The target is the antitoxin VbhA domain-containing protein from Paracoccus.

Target sequence: MSIPTLSAFTDDQLREAYAFQVRQGYRGDMGRTAAAMALLEDDGTIADDDMIERLAAEIGRAVEESGAHD

Starting nanobody, numbered sequentially along its chain: QVQLVESGGGMVQPGGSLRLSCAASGFTFSDYAMSWVRRAPGKGPEWVSTILPRRGRPYYADSVKGRFTISRDNAKNTLYLQMNSLKPEDTALYYCARESFSYRRGGNFDHWGQGTQVTVSS

This is the structural model for those sequences.
Amino acid sequence: MSIPTLSAFTDDQLREAYAFQVRQGYRGDMGRTAAAMALLEDDGTIADDDMIERLAAEIGRAVEESGAHD
Amino acid sequence: QVQLVESGGGMVQPGGSLRLSCAASGFTFSDYAMSWVRRAPGKGPEWVSTILPRRGRPYYADSVKGRFTISRDNAKNTLYLQMNSLKPEDTALYYCARESFSYRRGGNFDHWGQGTQVTVSS
């Protein structure tokens, strides 16, 4: 079984995906979820809700780490 | 060809309820996240709610949480929005949209319905 989401994306990719969704008007939990789905869609991954939720959580971590000085 | 057809709009008094429907065809409905987006007079589009593929975990804009419920019936290829405790601020043209979150394809909803008008006034 492969769980590619965490090993497939750098923190910069995670932050950029979220920033794009914020520009589209998605924020918070929906913004993180939309970013996760965008990354998986672009990667060609058929994702279930668990993969989406785990990647969205990683996006949240990456954004929080960068936002320590913003 | 992808088609999305909204229905169920109308005029209602504040505090009232409406149930919107969106009939989908031309794609595997259960594989897509679906959203409701609204356009109020003189304003740009505002995201209302999204439901994920298959199991359908819902998400809501803060302005509608606790009042609106998005749902899907994958066997009928239909998206729903139950709107309760309606306010004048909810007056808008409501669109059903198939989500594409990828910026490679423009980063917008990739297909829209014609919209259904909801008017909340005393």

All structures and effects on binding described here are computed, and none has been tested by experiment.

## Round 1: S102N and F109W

Both changes lie in the binder's CDR3, where S102 hydrogen-bonds to target D42 and F109 grazes target Y26. The pair leaves predicted binding about where it was, so the starting design remains the parent. N102 only brushes target A38, E41 and D42, while W109 rests against Y26 and hydrogen-bonds to it. A loss at one site may offset a gain at the other, or neither may matter much.

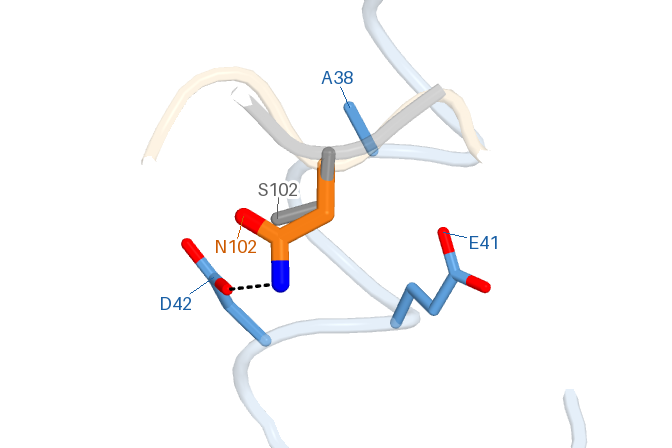
Binder change S102N, with the old side chain in gray, the new one in orange, and target A38, E41 and D42 in blue. Each close-up shows one of several predicted models, with close polar atoms joined by dashes; the text goes by what most predictions agree on, which may be fewer bonds.

## Round 2: D31N and R54K

Binder D31, in CDR1, has no steady partner, and R54, in CDR2, hydrogen-bonds to the backbone of target A47. The variant's predicted grip tightens greatly, and it becomes the parent.

N31 lightly touches target I46, while K54 lies against target D49 and bonds to it through its own backbone. Nearby, binder L52 trades target T33 for D49 and E53, binder P53 moves from target M37 to I52, and binder R57 loses its salt bridge to E53. CDR2 appears to find a better seat, and removing a negative charge near an acidic target may also help, though this round cannot divide the credit.

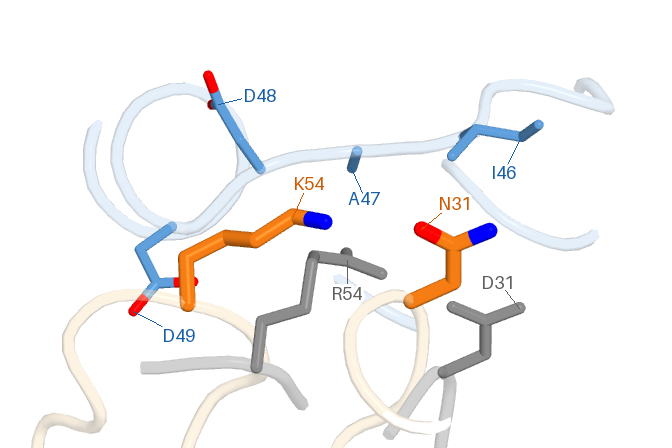
Binder changes R54K and D31N with target I46, A47, D48 and D49.

## Round 3: S102G

In the parent's CDR3, S102 sits against target E41 and hydrogen-bonds to D42. I'd call S102G neutral for predicted binding, and it is not kept. The backbones of binder G102 and F101 now bond to E41, and that of Y103 to D42, while binder R105 loses its salt bridge to E41. Main-chain bonds plausibly make up for the missing hydroxyl.

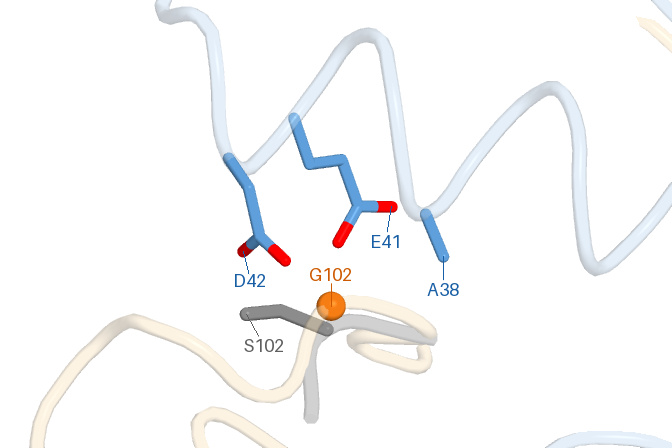
Binder change S102G beside target A38, E41 and D42.

## Round 4: K54R

This change restores arginine in CDR2, where K54 contacts target D49, and leaves binder N31 in place. The result is a large loss of predicted affinity, so lysine stays. R54 again bonds to the backbone of target A47, and binder L52 and P53 return to target T33 and M37, giving up their newer contacts. Both side chains are positive, so lysine's advantage probably lies in its shape and the way it lets the loop settle.

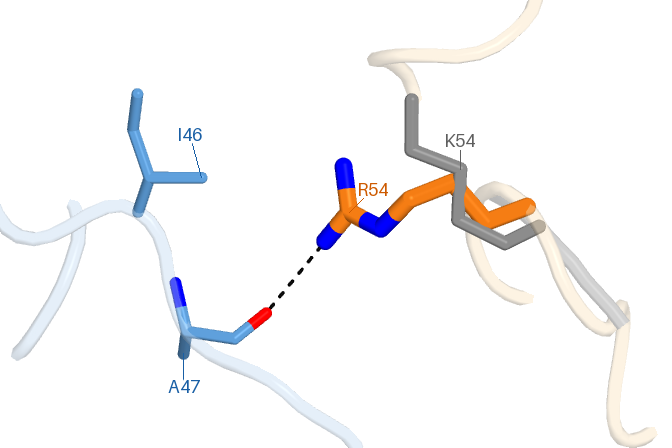
Binder change K54R near target I46 and A47, with the old binder laid onto the new pose.

## Round 5: R55Y and F101Q

In CDR2, R55 makes a backbone hydrogen bond to target D49 and a salt bridge to D50. In CDR3, F101 nestles among target Q21, Y26, M30, A34, M37 and A38. Computed binding decreases sharply, and the parent stands.

Y55 keeps the bond to D49 but has no salt bridge, and Q101 reaches only target M37 and E41. Binder S102 and Y103 also let go of target D42 and F20. A polar amide is probably a poor substitute for a ring on this largely nonpolar patch, although neither change is tested alone.

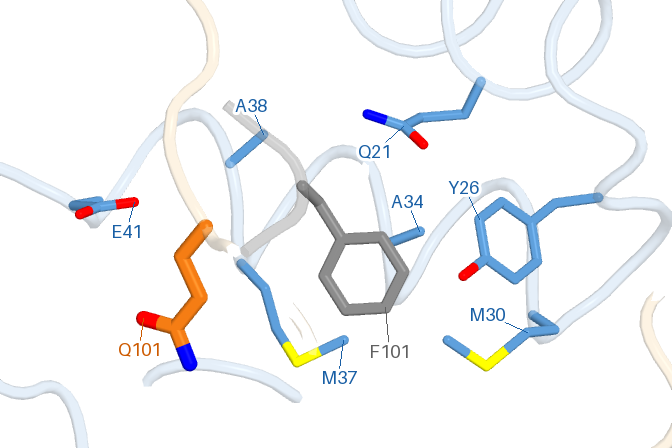
Binder change F101Q among target Q21, Y26, M30, A34, M37, A38 and E41.

## Round 6: Y59H

Y59, in the binder's CDR2, lies across target D29, M30 and T33 and hydrogen-bonds to T33. Y59H is predicted to impair binding severely and is set aside. Histidine touches the same residues but bonds to D29 instead. Binder R57 gains a salt bridge to target E53, while R55 loses its own to D50. The likely lesson is that tyrosine's larger ring and its reach to T33 suit this helix better.

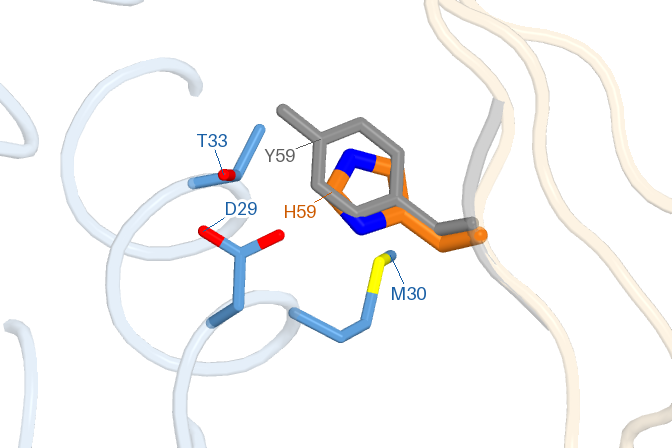
Binder change Y59H against target D29, M30 and T33.

## Round 7: Y59H and R105N

The same change to Y59, over target D29, M30 and T33, now accompanies one in CDR3, where R105 forms a salt bridge with target E41. The modelled grip loosens greatly, and neither is kept. H59 again bonds to D29, N105 finds no lasting partner, and binder L52 and P53 slip back to target T33 and M37. Since Y59H is so costly alone, the result says little about R105N.

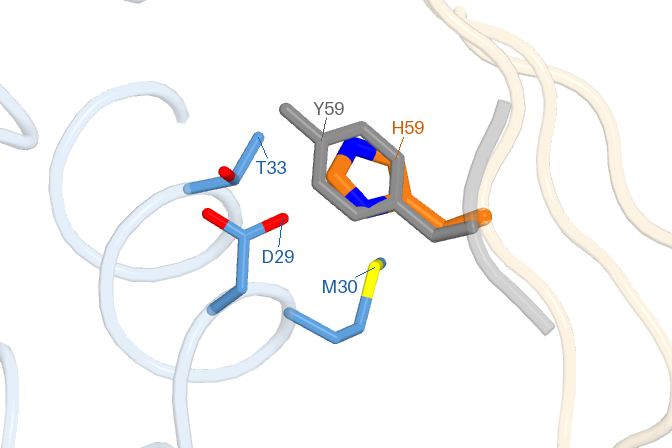
Y59H, one of the paired binder changes, with target D29, M30 and T33.

## Round 8: S102D

Aspartate replaces the CDR3 serine that touches target E41 and hydrogen-bonds to D42. I'd call S102D a loser for predicted binding, and the parent keeps serine. The new carboxylate sits close to that of D42, and the backbone bond of binder F101 switches from target Q21 to E41. Glycine is tolerated here, so repulsion between like charges is a likelier cause than loss of the hydroxyl.

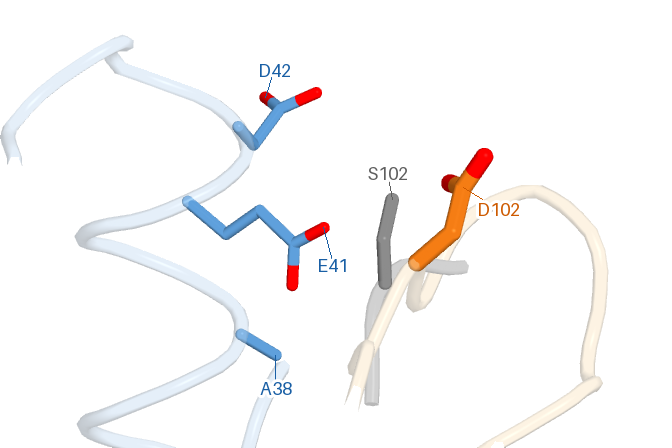
Binder change S102D beside target A38, E41 and D42.

## Round 9: L52S

L52, in the binder's CDR2, fits against target M37, D49, I52 and E53. The serine variant shows a large loss of predicted affinity and is dropped. S52 hydrogen-bonds to D49, but the backbones of binder K54 and R55 no longer do. A small polar side chain presumably cannot fill leucine's space or hold the neighboring backbone in position.

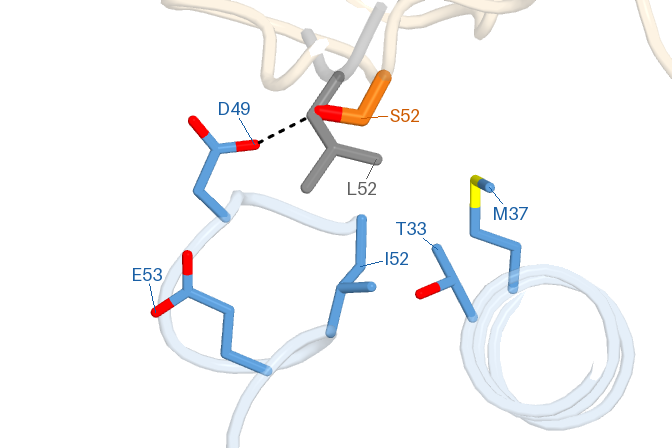
Binder change L52S with target T33, M37, D49, I52 and E53.

## Round 10: R55Y and Y59N

Both changes fall in CDR2, where R55 engages target D49 and D50, and Y59 covers target D29, M30 and T33. Computed binding falls steeply, leaving the parent in place. The variant has no reliably modelled position on the target, so contacts cannot explain the result. Losing the tyrosine at 59 is a reasonable suspect given round 6, but R55Y may contribute.

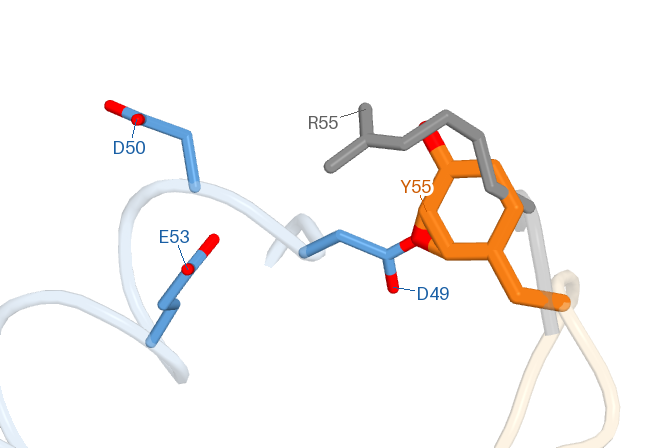
Binder change R55Y with target D49, D50 and E53.

## Round 11: L52I

The CDR2 leucine that meets target M37, D49, I52 and E53 is exchanged for its isomer. L52I is expected to impair binding greatly and is not carried forward. Isoleucine keeps these contacts except for E53. Binder K54 and R55 lose their backbone bonds to D49, although R55 gains a salt bridge to it. Hydrophobicity alone seems insufficient, and branching nearer the backbone may unsettle the loop.

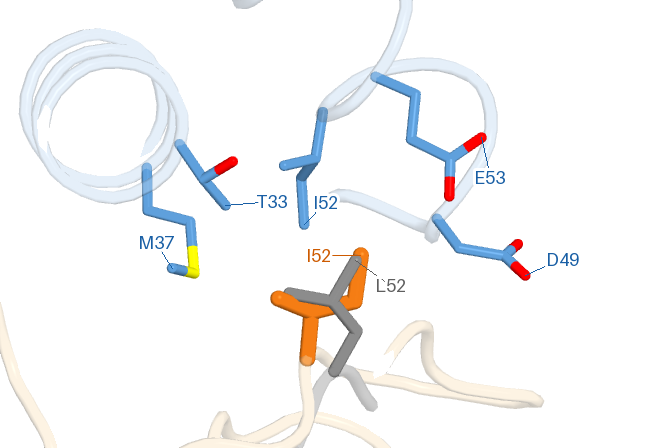
Binder change L52I with target T33, M37, D49, I52 and E53.

## Round 12: G106R

G106, in the binder's CDR3, makes no sustained contact with the target. With arginine there, the predicted grip tightens, and this variant becomes the parent. R106 only skims target F20, Q21, Q24 and Y26, too lightly to explain the gain. Added positive charge near an acidic protein, or a less flexible loop, might be responsible.

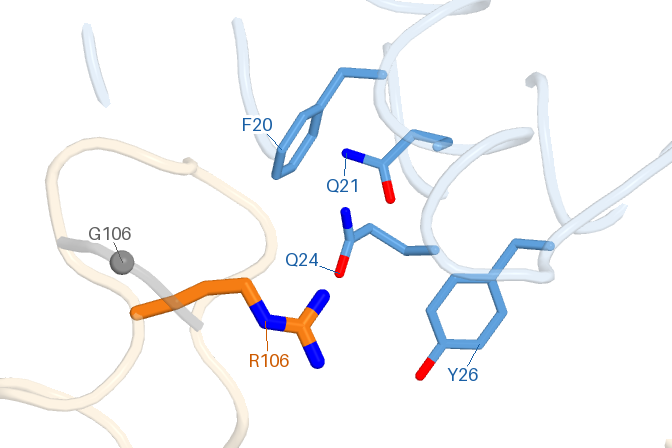
Binder change G106R near target F20, Q21, Q24 and Y26.

## Round 13: L52Y

In the new parent's CDR2, L52 rests on target D49, I52 and E53. I'd call L52Y a heavy loser for predicted binding, and leucine stays. No trustworthy arrangement of the complex emerges, so the new contacts are unknown. The ring may be too bulky, which, alongside the serine and isoleucine results, suggests a site closely matched to leucine's shape.

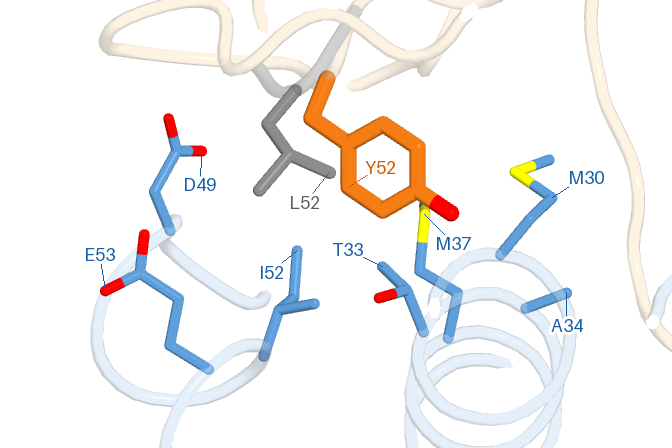
Binder change L52Y among target M30, T33, A34, M37, D49, I52 and E53.

## Round 14: R55S

R55, in this parent's CDR2, hydrogen-bonds through its backbone to target D49. R55S brings a loss of predicted affinity and is not kept. S55 hardly reaches D49, while binder K54 picks up contact with target D48. Although the lost bond belongs to the main chain, arginine may help position it, and its charge suits this acidic stretch.

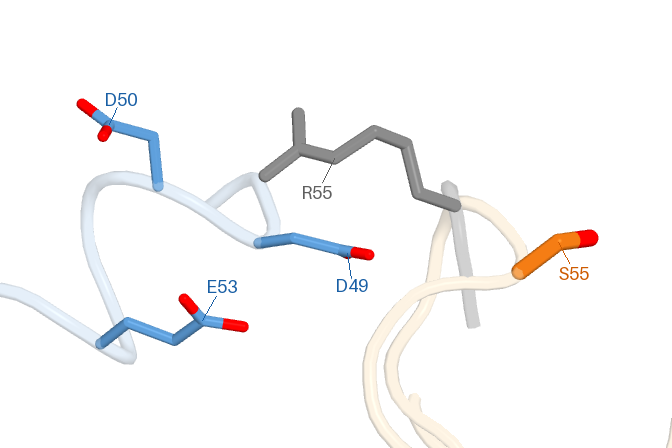
Binder change R55S with target D49, D50 and E53.

## Round 15: R105S and G107R

Within CDR3, R105 leans on target E41 and forms a salt bridge with it, whereas G107 has no regular partner. Computed binding shows essentially no change, and the parent is retained. S105 merely grazes target E41 and D42, and R107 makes no steady contact. The salt bridge may be dispensable, or the relocated arginine may compensate by preserving the loop's charge.

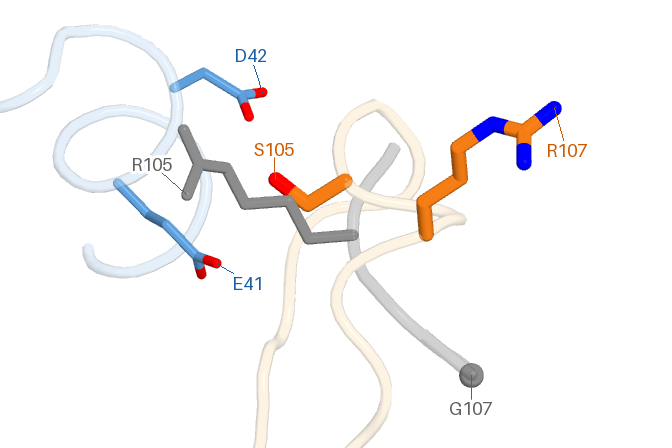
Binder changes R105S and G107R with target E41 and D42.

## Round 16: N31G and S102M

In CDR1, N31 rests against target I46, and in CDR3, S102 hydrogen-bonds to target D42. Together the changes are predicted to impair binding severely, and both are discarded. G31 only brushes target A47. M102 lies against target E41 with no bond to D42, and binder R105 loses its close packing with E41. Either the lost I46 contact or a long nonpolar side chain among carboxylates could be to blame.

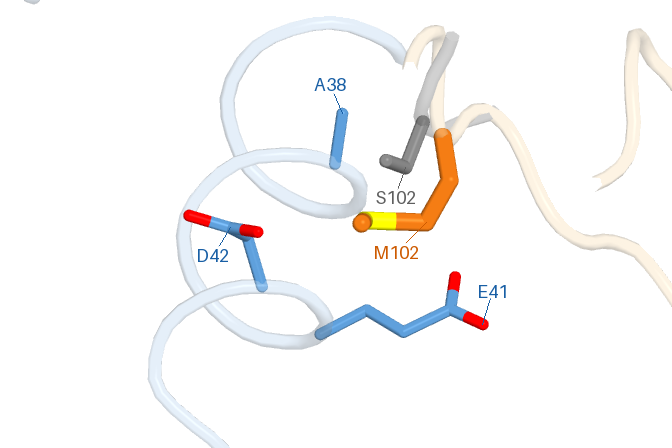
Binder change S102M beside target A38, E41 and D42.

## Round 17: R105Y

Tyrosine replaces the CDR3 arginine that lies along target E41 and pairs with its charge. The modelled grip neither tightens nor loosens appreciably, so the parent stands. Y105 still lies against E41 but forms no salt bridge. In keeping with round 15, this ion pair appears to add little, as is common when water competes for the charges.

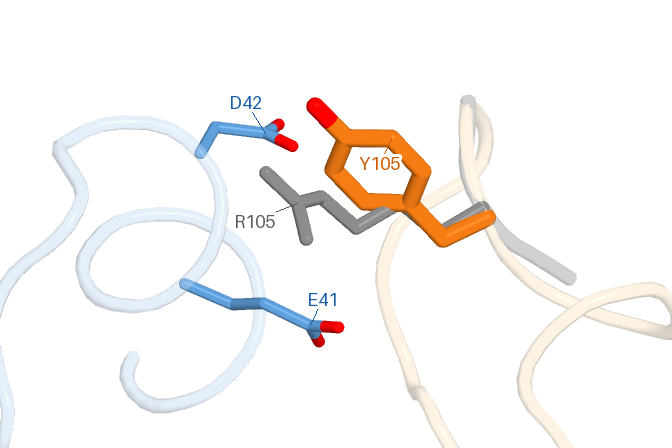
Binder change R105Y with target E41 and D42.

## Round 18: R57V and S100K

R57, in CDR2, forms a salt bridge with target D29, and S100, in CDR3, hydrogen-bonds to target E41. I'd call the pair a loser by a wide margin in predicted binding, and it is not adopted.

V57 contacts target D49 and E53, while K100 scarcely meets E41 despite its opposite charge. Binder K54 shifts its packing from target D49 to D48, and R55 gains contacts with D49 and E53, but binder N31 and L52 lose target I46 and E53, respectively. The lost polar bonds and the rearrangement may both matter, and neither change can be singled out.

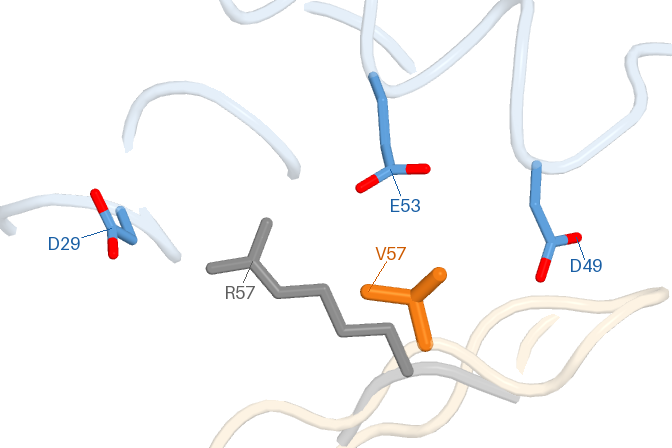
Binder change R57V with target D29, D49 and E53.

## The resulting design

The best design is the parent established in round 12. It carries D31N, R54K and G106R and is predicted to bind far better than the starting nanobody.

Final sequence: QVQLVESGGGMVQPGGSLRLSCAASGFTFSNYAMSWVRRAPGKGPEWVSTILPKRGRPYYADSVKGRFTISRDNAKNTLYLQMNSLKPEDTALYYCARESFSYRRRGNFDHWGQGTQVTVSS

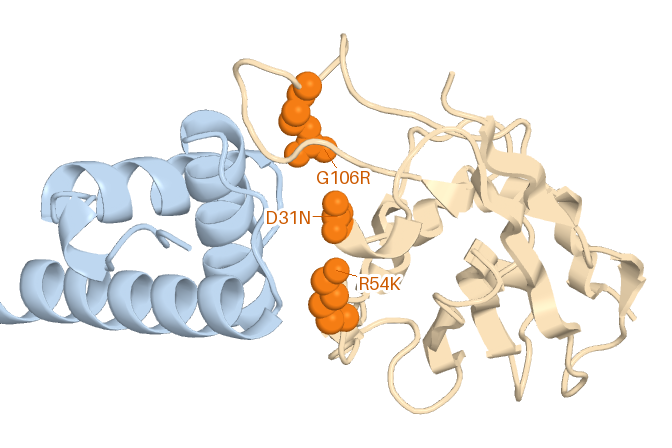
The whole final complex, with the target in pale blue, the binder in pale orange and the side chains that differ from the start as orange spheres.

## What this target wants

The predictions favor a CDR2 seated so that the backbone of binder residues 54 to 56 hydrogen-bonds to target D49. That calls for leucine at 52 and lysine rather than arginine at 54, with arginine preferred to serine at 55. Tyrosine at 59 is favored over histidine for covering target D29, M30 and T33.

In CDR3, the models place F101 on the largely nonpolar patch from target Y26 to A38. The case for keeping that ring, like the case for binder N31, R57 and S100, rests on contacts and paired changes. Position 102 accepts a small uncharged residue, 105 tolerates losing its salt bridge, and arginine at 106 improves predicted binding for reasons the contacts leave open.

The predictions disfavor a negative charge beside target D42 and a smaller, bulkier or differently branched residue at binder position 52. They also caution against relying on positive charge alone, since even on this acidic surface, exchanging one basic side chain for another can unseat a loop.